# An antibody Fv against a lipoyl-binding domain

The target is a lipoyl-binding domain-containing protein from Enterobacteriaceae. Its site is an acidic surface of strands and adjoining loops, with a few exposed hydrophobic side chains.

Target sequence: MAIEINVPDIGADEVEITEIPVKVGDKVEAEQSLITVEGDKASMEVPSPQAGIVKEIKVSVGDKTETGKLIMIFDSADGAAAAAPAQEEKRSRSCCCSSSGRGSERSERA

Starting Fv: VH: EVTLKESGPALVKPTQTLTLTCTFSGFSGSISHMAAGWIRQPPGKALEWLANIFLKDQKEYNPSLKNRLTISKDTSKNQVVLTMTNMDPVDTATYYCAREMAGSFHVWGQGTMVTVSS VL: DIQMTQSPSSLSASVGDRVTITCLASEDIGKSLAWYQQKPGKAPKLLIYAADNLRSGVPSRFSGSGSGTDYTLTISSLQPEDFATYYCQQYRYYPMTFGGGTKVEIK

Computed backbone of the complex, before any changes:
């Protein structure tokens, strides 16, 4: 499930993103720094409001941003038990070596 | 998890200079990417903000205490240091350091009581 | 300087009561407001930042609301462990300023 991550109120109007210390695929904890921004008087860390896995990063270093703007999309950790693709059971077949499951690789179910 | 701890003298005489140290621990890496602040609380009274230091060593001070405060980072020791000159009995308080993230203070030290008395 | 006026300065309430604490800023602070809980002898603990963002790990009975100059902390069902003093803090303008505190006593 995709979760939109927006800039919380940061005590400034418009700021510039100077660092993005996470990358797509990273597991992020609540309160972990997601971006560093520079406003009128100071560089600040912007904390994650929640835990999750980074699915998309919608901003780049040098972009301007402000309170309420979208910066990232997280995947929820629901079905996290499925983080082990290692399965097996029953059923299986051909060269899906390449496509299984979907399931993808990534993915999701549990 | 990041934790903070204040250290410094418990008793200071009037006119002396107070030096307080905040040690960051519980993580790997450097505080060069973290911001911090100092807040004090006289016994039985409200919280008072003193100073912040930010990621690129930018600093902000409470103007009511201007010229008495200096804040700095020692990134080699993961410490933030506050110096406050010309101490007076009215400065008797518990002094806290805290990690600042986008304006609010997310992690606090336990505080250190400083008494200013002859 | 932005004055932060908290009310009430103290209150007594029973377990299970809904408690509301208000914080008034002398100027518009745009939701740049945090709420802290402080128990006797302990450091403050951040409950809510940006007026209404509940910090991870804080019980859902705590909520914040408001914008502009008027802000509210609500405890929907007071528990014995909520005995504490509560402070608001604005961080829109320097110097950062705190309210005078609200002491919550459990009957």
């Amino acid at each position: 499930m995709a979760i939109e991550i927006n800039v919380p109120d940061i005590g400034a109007d418009e700021v510039e993103i100077t660092e993005i210390p996470v990358k797509v695929g990273d597991k992020v904890e609540a309160e972990q720094s997601l971006i560093t921004v520079e406003g009128d008087k100071a560089s600040m860390e912007v904390p994650s409001p929640q835990a999750g896995i980074v699915k998309e990063i919608k901003v780049s270093v040098g972009d301007k941003t402000e309170t309420g703007k979208l910066i990232m999309i997280f995947d929820s950790a629901d079905g996290a038990a499925a983080a082990a693709p290692a399965q097996e059971e029953k059923r299986s077949r051909s060269c899906c070596c390449s496509s299984s499951g979907r399931g993808s690789e990534r993915s999701e179910r549990a | 998890e990041v934790t903070l701890k204040e250290s410094g003298p418990a008793l200071v005489k009037p006119t002396q200079t107070l030096t307080l140290t905040c040690t960051f621990s519980g993580f790997s890496g450097s505080i060069s990417h973290m911001a911090a602040g100092w807040i004090r609380q006289p016994p039985g009274k409200a919280l008072e903000w003193l100073a912040n230091i930010f990621l690129k060593d930018q600093k902000e001070y409470n103007p009511s205490l201007k010229n008495r405060l200096t804040i700095s980072k020692d990134t080699s020791k993961n410490q933030v240091v506050l110096t406050m000159t010309n101490m007076d009995p009215v400065d008797t308080a518990t002094y806290y350091c805290a990690r600042e993230m986008a304006g609010s203070f997310h992690v606090w030290g336990q505080g250190t009581m400083v008494t200013v008395s002859s | 300087d932005i004055q932060m006026t908290q009310s009430p300065s103290s209150l007594s309430a029973s377990v299970g009561d809904r408690v509301t604490i208000t914080c008034l800023a002398s100027e518009d602070i745009g939701k740049s407001l945090a709420w802290y809980q402080q128990k006797p002898g302990k450091a403050p603990k951040l409950l809510i930042y940006a007026a209404d963002n509940l910090r991870s790990g804080v019980p859902s009975r705590f909520s914040g609301s408001g914008s502009g100059t008027d802000y509210t902390l609500t405890i929907s069902s007071l528990q014995p462990e909520d005995f504490a003093t509560y402070y608001c803090q604005q961080y829109r303008y320097y110097p950062m300023t705190f309210g005078g505190g609200t002491k919550v006593e459990i009957k």

HC and LC mark the binder's heavy and light chains, each numbered sequentially. Every structure and outcome here reflects a computed prediction, not an experiment. Each mutant is made from, and compared with, the best design so far, called the reference.

## The target's strands and acidic loops

With LC Y94→L, predicted binding falls relative to the starting reference. This CDR-L3 tyrosine has no stable target contact, and the leucine mutant cannot be placed reliably, so contacts do not explain the loss.

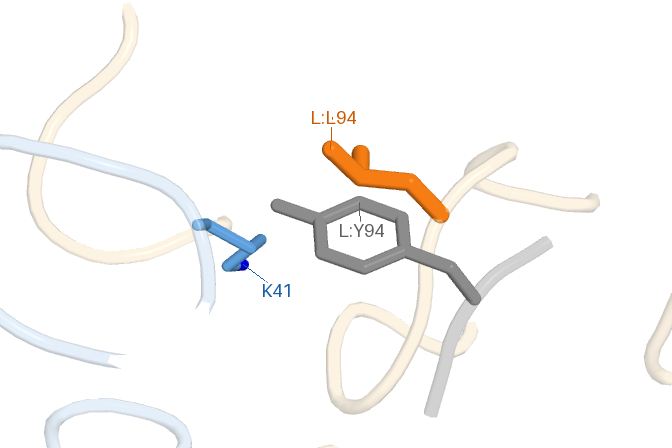
LC Y94→L with target K41, the old side chain in gray, the new in orange and the target's in blue. These views use one predicted model apiece and draw its polar contacts as dashes; some don't hold up in repeat predictions, and the text doesn't count them.

After HC L55→N, modelled affinity is sharply reduced. The CDR-H2 leucine lies against target T36, S43, M44 and E45, whereas the mutant has no dependable pose. A polar amide is probably a poor substitute for a hydrophobic group covering these strands.

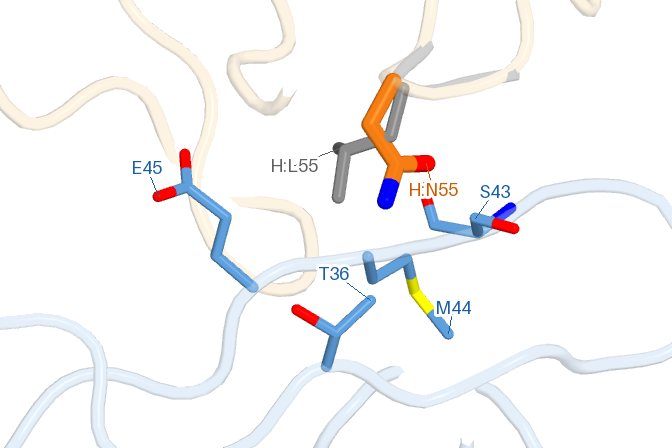
HC L55→N, overlaid on the reference pose, with target T36, S43, M44 and E45.

HC F54→W/E100→R probably makes a much worse binder. HC F54 rests on target A42, and HC E100 only grazes target E45. The mutant's placement is uncertain; either larger side chain might crowd the site.

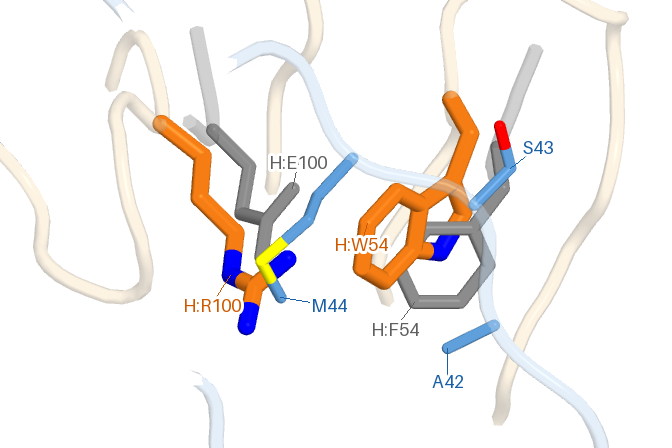
HC F54→W/E100→R with target A42, S43 and M44.

With HC R99→K/LC R55→Y in place, the binder is predicted to fall far short of the reference. HC R99 forms a salt bridge with target E45, and LC R55 forms one with target E31. No clear pose emerges for the mutant. Lysine keeps the charge with less reach, tyrosine removes it, and either change could matter.

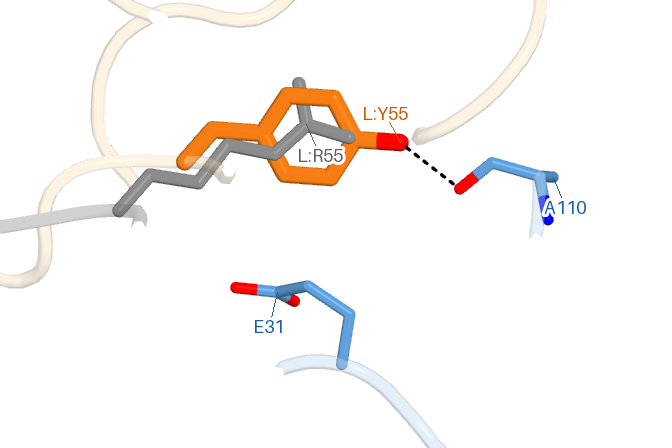
LC R55→Y with target E31 and A110.

The mutant HC F54→G/LC K31→H is computed to be strongly affinity-reducing. The original residues touch target A42 and D9 respectively, while their replacements cannot be located with confidence. Losing an aromatic ring and losing most of a positive charge beside an aspartate are both plausible costs.

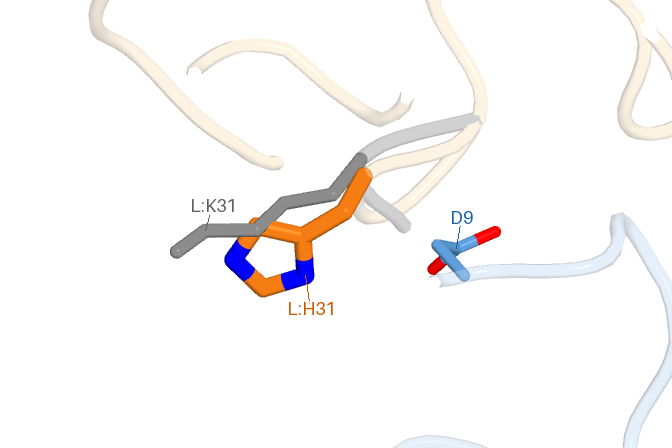
LC K31→H, overlaid on the reference pose, with target D9.

After LC G30→D/S56→G, modelled binding moves steeply downward. These positions only brush target D9 and A30 respectively, and the mutant's pose is unresolved. Repulsion from target D9 or altered loop shape is possible, but such slight contacts settle nothing.

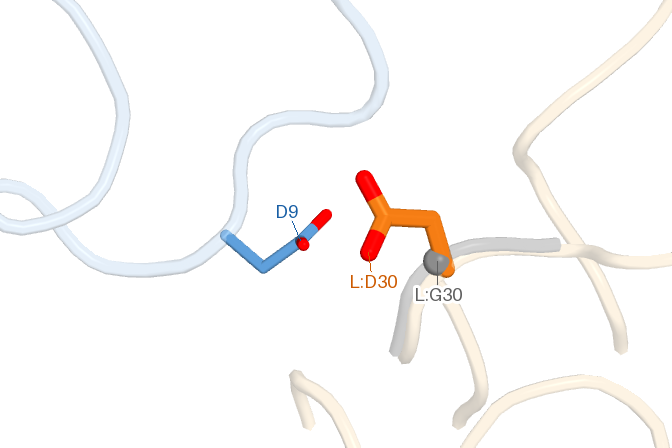
LC G30→D, overlaid on the reference pose, with target D9.

Expected affinity after HC Q58→W/H106→S is greatly reduced. HC Q58 touches target A42 and hydrogen-bonds to S43, while HC H106 lies against target E31 and hydrogen-bonds to it. The mutant gives no reliable pose, and disturbing either polar contact could be responsible. The starting design remains the reference.

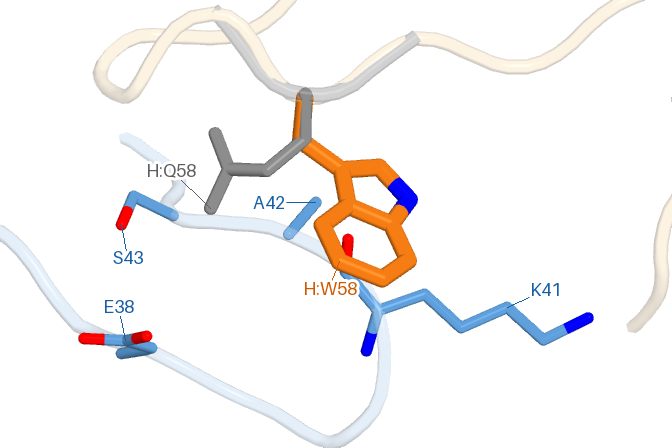
HC Q58→W, overlaid on the reference pose, with target E38, K41, A42 and S43.

## Around target E19, K41 and A42

HC H33→K is predicted to give a better binder. The CDR-H1 histidine scarcely reaches target E19 and E45, but lysine forms a salt bridge with E19. Its length and positive charge likely suit this acidic edge. HC K56 also gains contact with target S43, although HC Q58 loses its hydrogen bond there. This mutant becomes the reference.

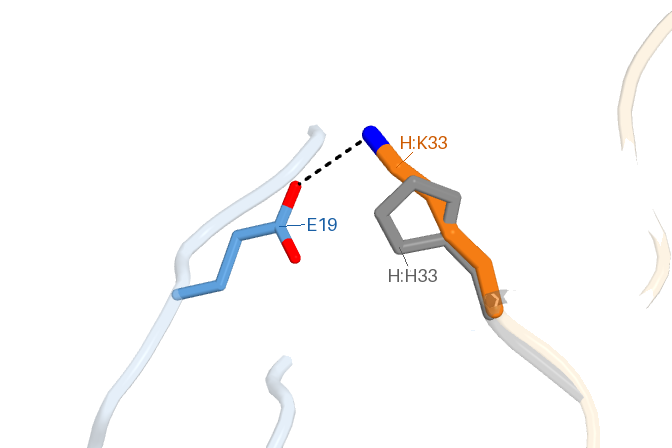
HC H33→K with target E19, the earlier binder overlaid on the new pose.

Carrying HC Q58→Y, the binder underperforms the reference in prediction. Glutamine contacts target K41, A42 and S43; tyrosine keeps K41 and A42. The pose shifts, parting HC L55 from target T36 and HC K56 from target S43, which suggests that a bulky ring fits poorly here.

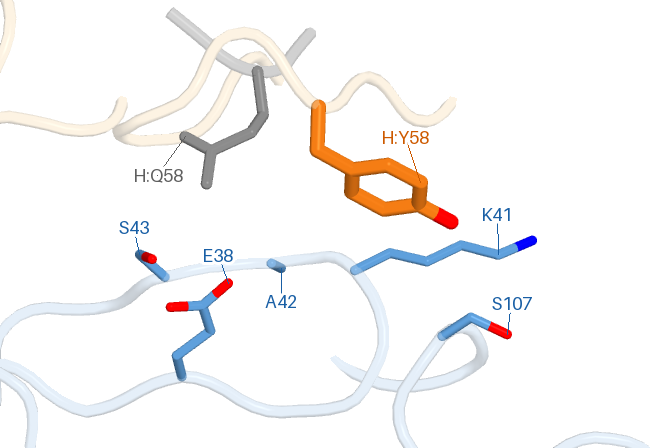
HC Q58→Y with target E38, K41, A42, S43 and S107.

LC Y94→M is modelled as about affinity-neutral. Tyrosine skims target S107 and E108 in this reference, and methionine skims target K41. The binder shifts and HC Q58 leaves target K41, apparently at little cost. The edit is not retained.

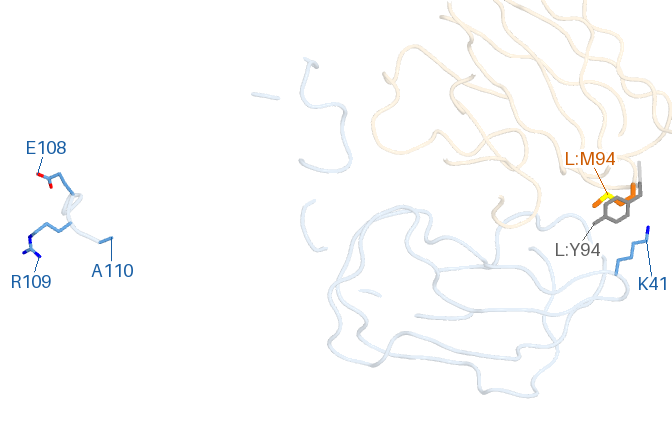
LC Y94→M with target K41, E108, R109 and A110.

With HC F54→L, computed binding declines. Phenylalanine sits against target A42, which leucine hardly reaches. As the pose shifts, HC L55, K56 and Q58 lose their packing against target T36, S43 and K41 respectively. The phenyl ring may therefore help seat the whole CDR-H2 loop.

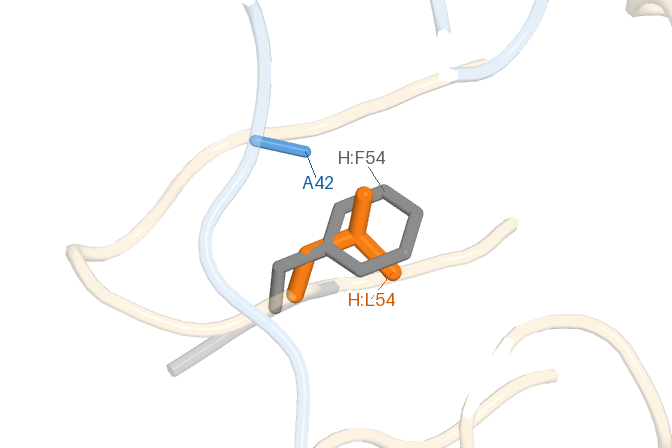
HC F54→L with target A42, the earlier binder overlaid on the new pose.

## CDR-H3 and its neighbours

Predicted affinity after HC G103→M/LC Y91→W is reduced. Methionine reaches target M44 where glycine has no lasting contact. Tryptophan meets target I10 but gives up the tyrosine's contact with target G11 and its hydrogen bond to the D9 backbone.

In the shifted pose, HC K33 and LC Y49 gain packing against target E19 and P8 respectively, while HC L55, Q58 and A102 lose target M44, K41 and I10. This mutant alone cannot separate the effects of its edits.

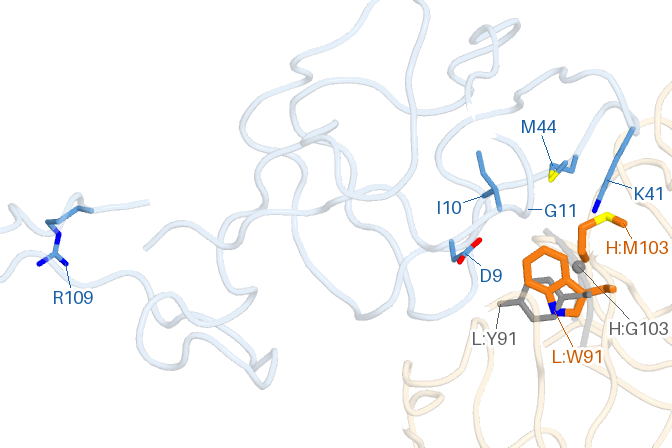
HC G103→M/LC Y91→W with target D9, I10, G11, K41, M44 and R109.

HC H106→K is expected to be a much worse binder. Histidine hydrogen-bonds to target E31 and fits against E31 and P47; with lysine, the complex is poorly defined. Positive charge near a glutamate is evidently not enough, and the ring's shape may matter.

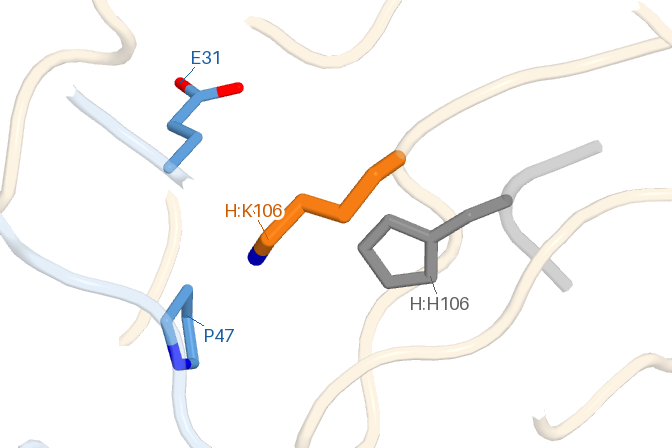
HC H106→K with target E31 and P47.

With HC A35→R in place, the modelled binder trails the reference by a wide margin. Alanine only just meets target E45, and the arginine mutant has no trustworthy pose. There may be too little room for a long side chain, whatever its charge.

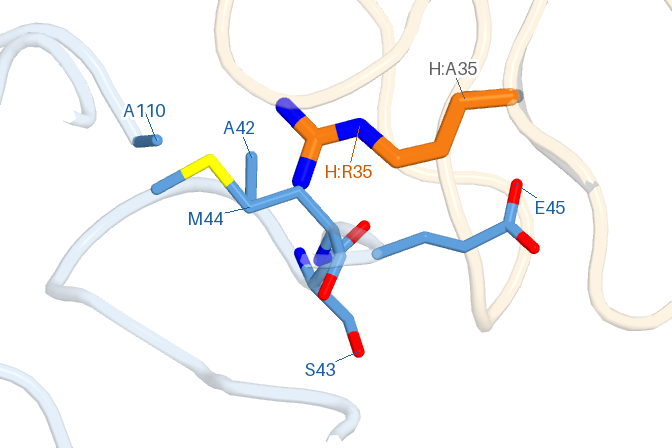
HC A35→R, overlaid on the reference pose, with target A42, S43, M44, E45 and A110.

HC G103→M alone is predicted to be affinity-enhancing. Methionine lies against target K41 and M44, plausibly filling space that glycine leaves empty. The pose shifts: LC Y49 meets target P8, and the backbones of LC Y91 and R92 hydrogen-bond to target K41, while HC Q58 loses target K41 and HC A102 loses target I10. This mutant becomes the reference, and it points to LC Y91→W as the liability in the earlier pair.

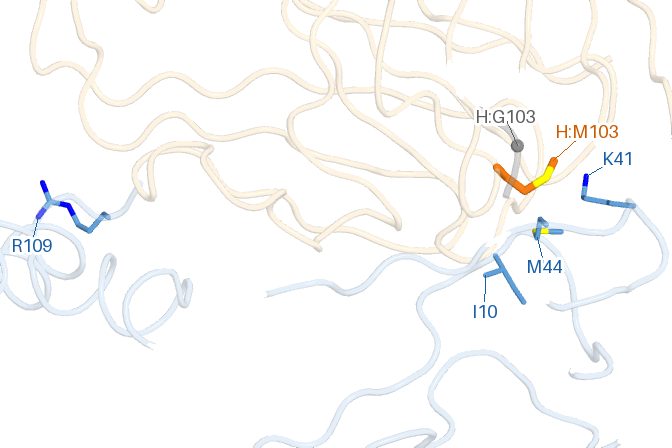
HC G103→M with target I10, K41, M44 and R109.

## CDR-H2 and CDR-L3

After HC Q58→E/LC Y94→F, predicted binding moves upward. Glutamate keeps the contact with target A42 and adds packing on S43, hydrogen-bonding to both its side chain and its backbone. Phenylalanine loses the tyrosine's contact with target K41, and the shifted pose drops the backbone bonds from LC Y91 and R92 to that lysine.

The new bonds may outweigh these losses and the closeness of HC E58 to the like-charged target E38, but neither edit is tested alone. Both pass into the reference.

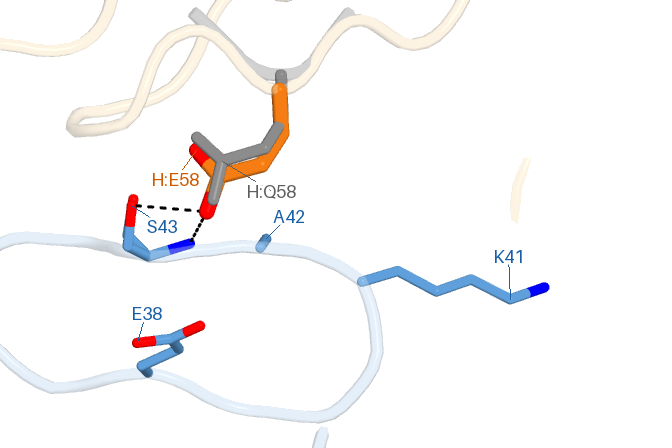
HC Q58→E with target E38, K41, A42 and S43.

Computed affinity after LC Y91→W is sharply reduced. Tryptophan spreads across target D9, I10 and G11, but the tyrosine's hydrogen bond to the D9 backbone disappears, as does the salt bridge from LC R92 to target D13. Broader packing seems unable to replace these polar links.

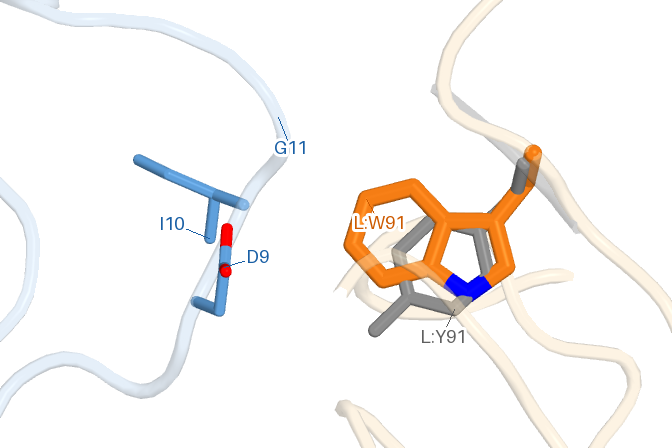
LC Y91→W with target D9, I10 and G11, the earlier binder overlaid on the new pose.

HC L55→R/M103→G is predicted to be a far worse binder. Arginine gains a salt bridge to target E19 and a hydrogen bond to T36, and still touches T36 and S43. However, it loses the leucine's packing on target M44 and E45 and its backbone bond to S43, while glycine also gives up target M44.

The pose shifts, adding a bond from LC S32 to the target G11 backbone but removing the packing of HC E58 on target S43 and LC Y49 on target P8. Uncovering target M44 is a plausible cost, to which both edits contribute.

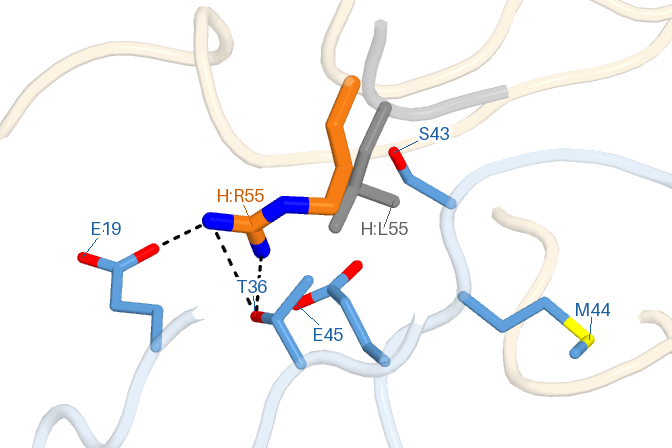
HC L55→R with target E19, T36, S43, M44 and E45.

## The interface as a whole

The best design carries HC H33→K/Q58→E/G103→M and LC Y94→F. It is predicted to bind far better than the start, with a confidently modelled interface.

Final Fv: VH: EVTLKESGPALVKPTQTLTLTCTFSGFSGSISKMAAGWIRQPPGKALEWLANIFLKDEKEYNPSLKNRLTISKDTSKNQVVLTMTNMDPVDTATYYCAREMAMSFHVWGQGTMVTVSS VL: DIQMTQSPSSLSASVGDRVTITCLASEDIGKSLAWYQQKPGKAPKLLIYAADNLRSGVPSRFSGSGSGTDYTLTISSLQPEDFATYYCQQYRYFPMTFGGGTKVEIK

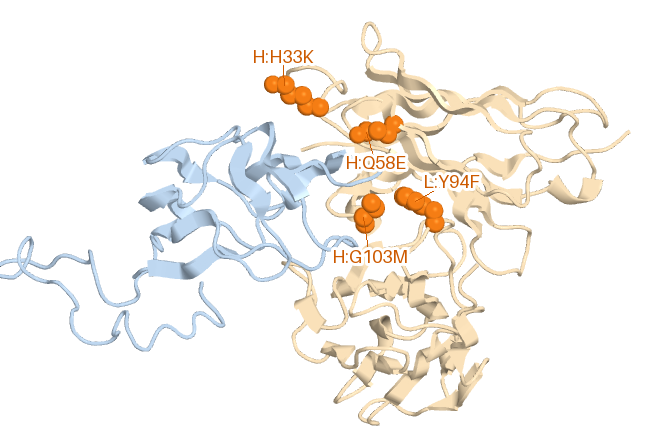
The final complex, with the target pale blue, the binder pale orange and side chains that differ from the start as orange spheres.

The predictions favor a hydrophobic centre surrounded by well-placed positive charges. At the centre, HC F54 supplies a phenyl ring against target A42, while HC L55, M101 and M103 lay nonpolar side chains over the surface around target M44 and P47. Backbone hydrogen bonds join HC L55 and A102 to target S43 and E45. Around them, HC K33, K56 and R99 pair with target E19, E38 and E45, and LC R55 and R92 pair with target E31 and D13.

They also favor particular hydrogen-bonding groups: histidine at HC 106 for target E31, tyrosine at LC 91 for the target D9 backbone, and glutamate at HC 58 for target S43, the last seen only alongside LC F94. They argue against bulky rings at HC 58, tryptophan at LC 91, leucine at HC 54 or LC 94, and polar replacements for HC L55. Positive charge appears to help only where it fits, since lysine at HC 106 and arginine at HC 35 each lower predicted binding sharply despite a nearby target glutamate.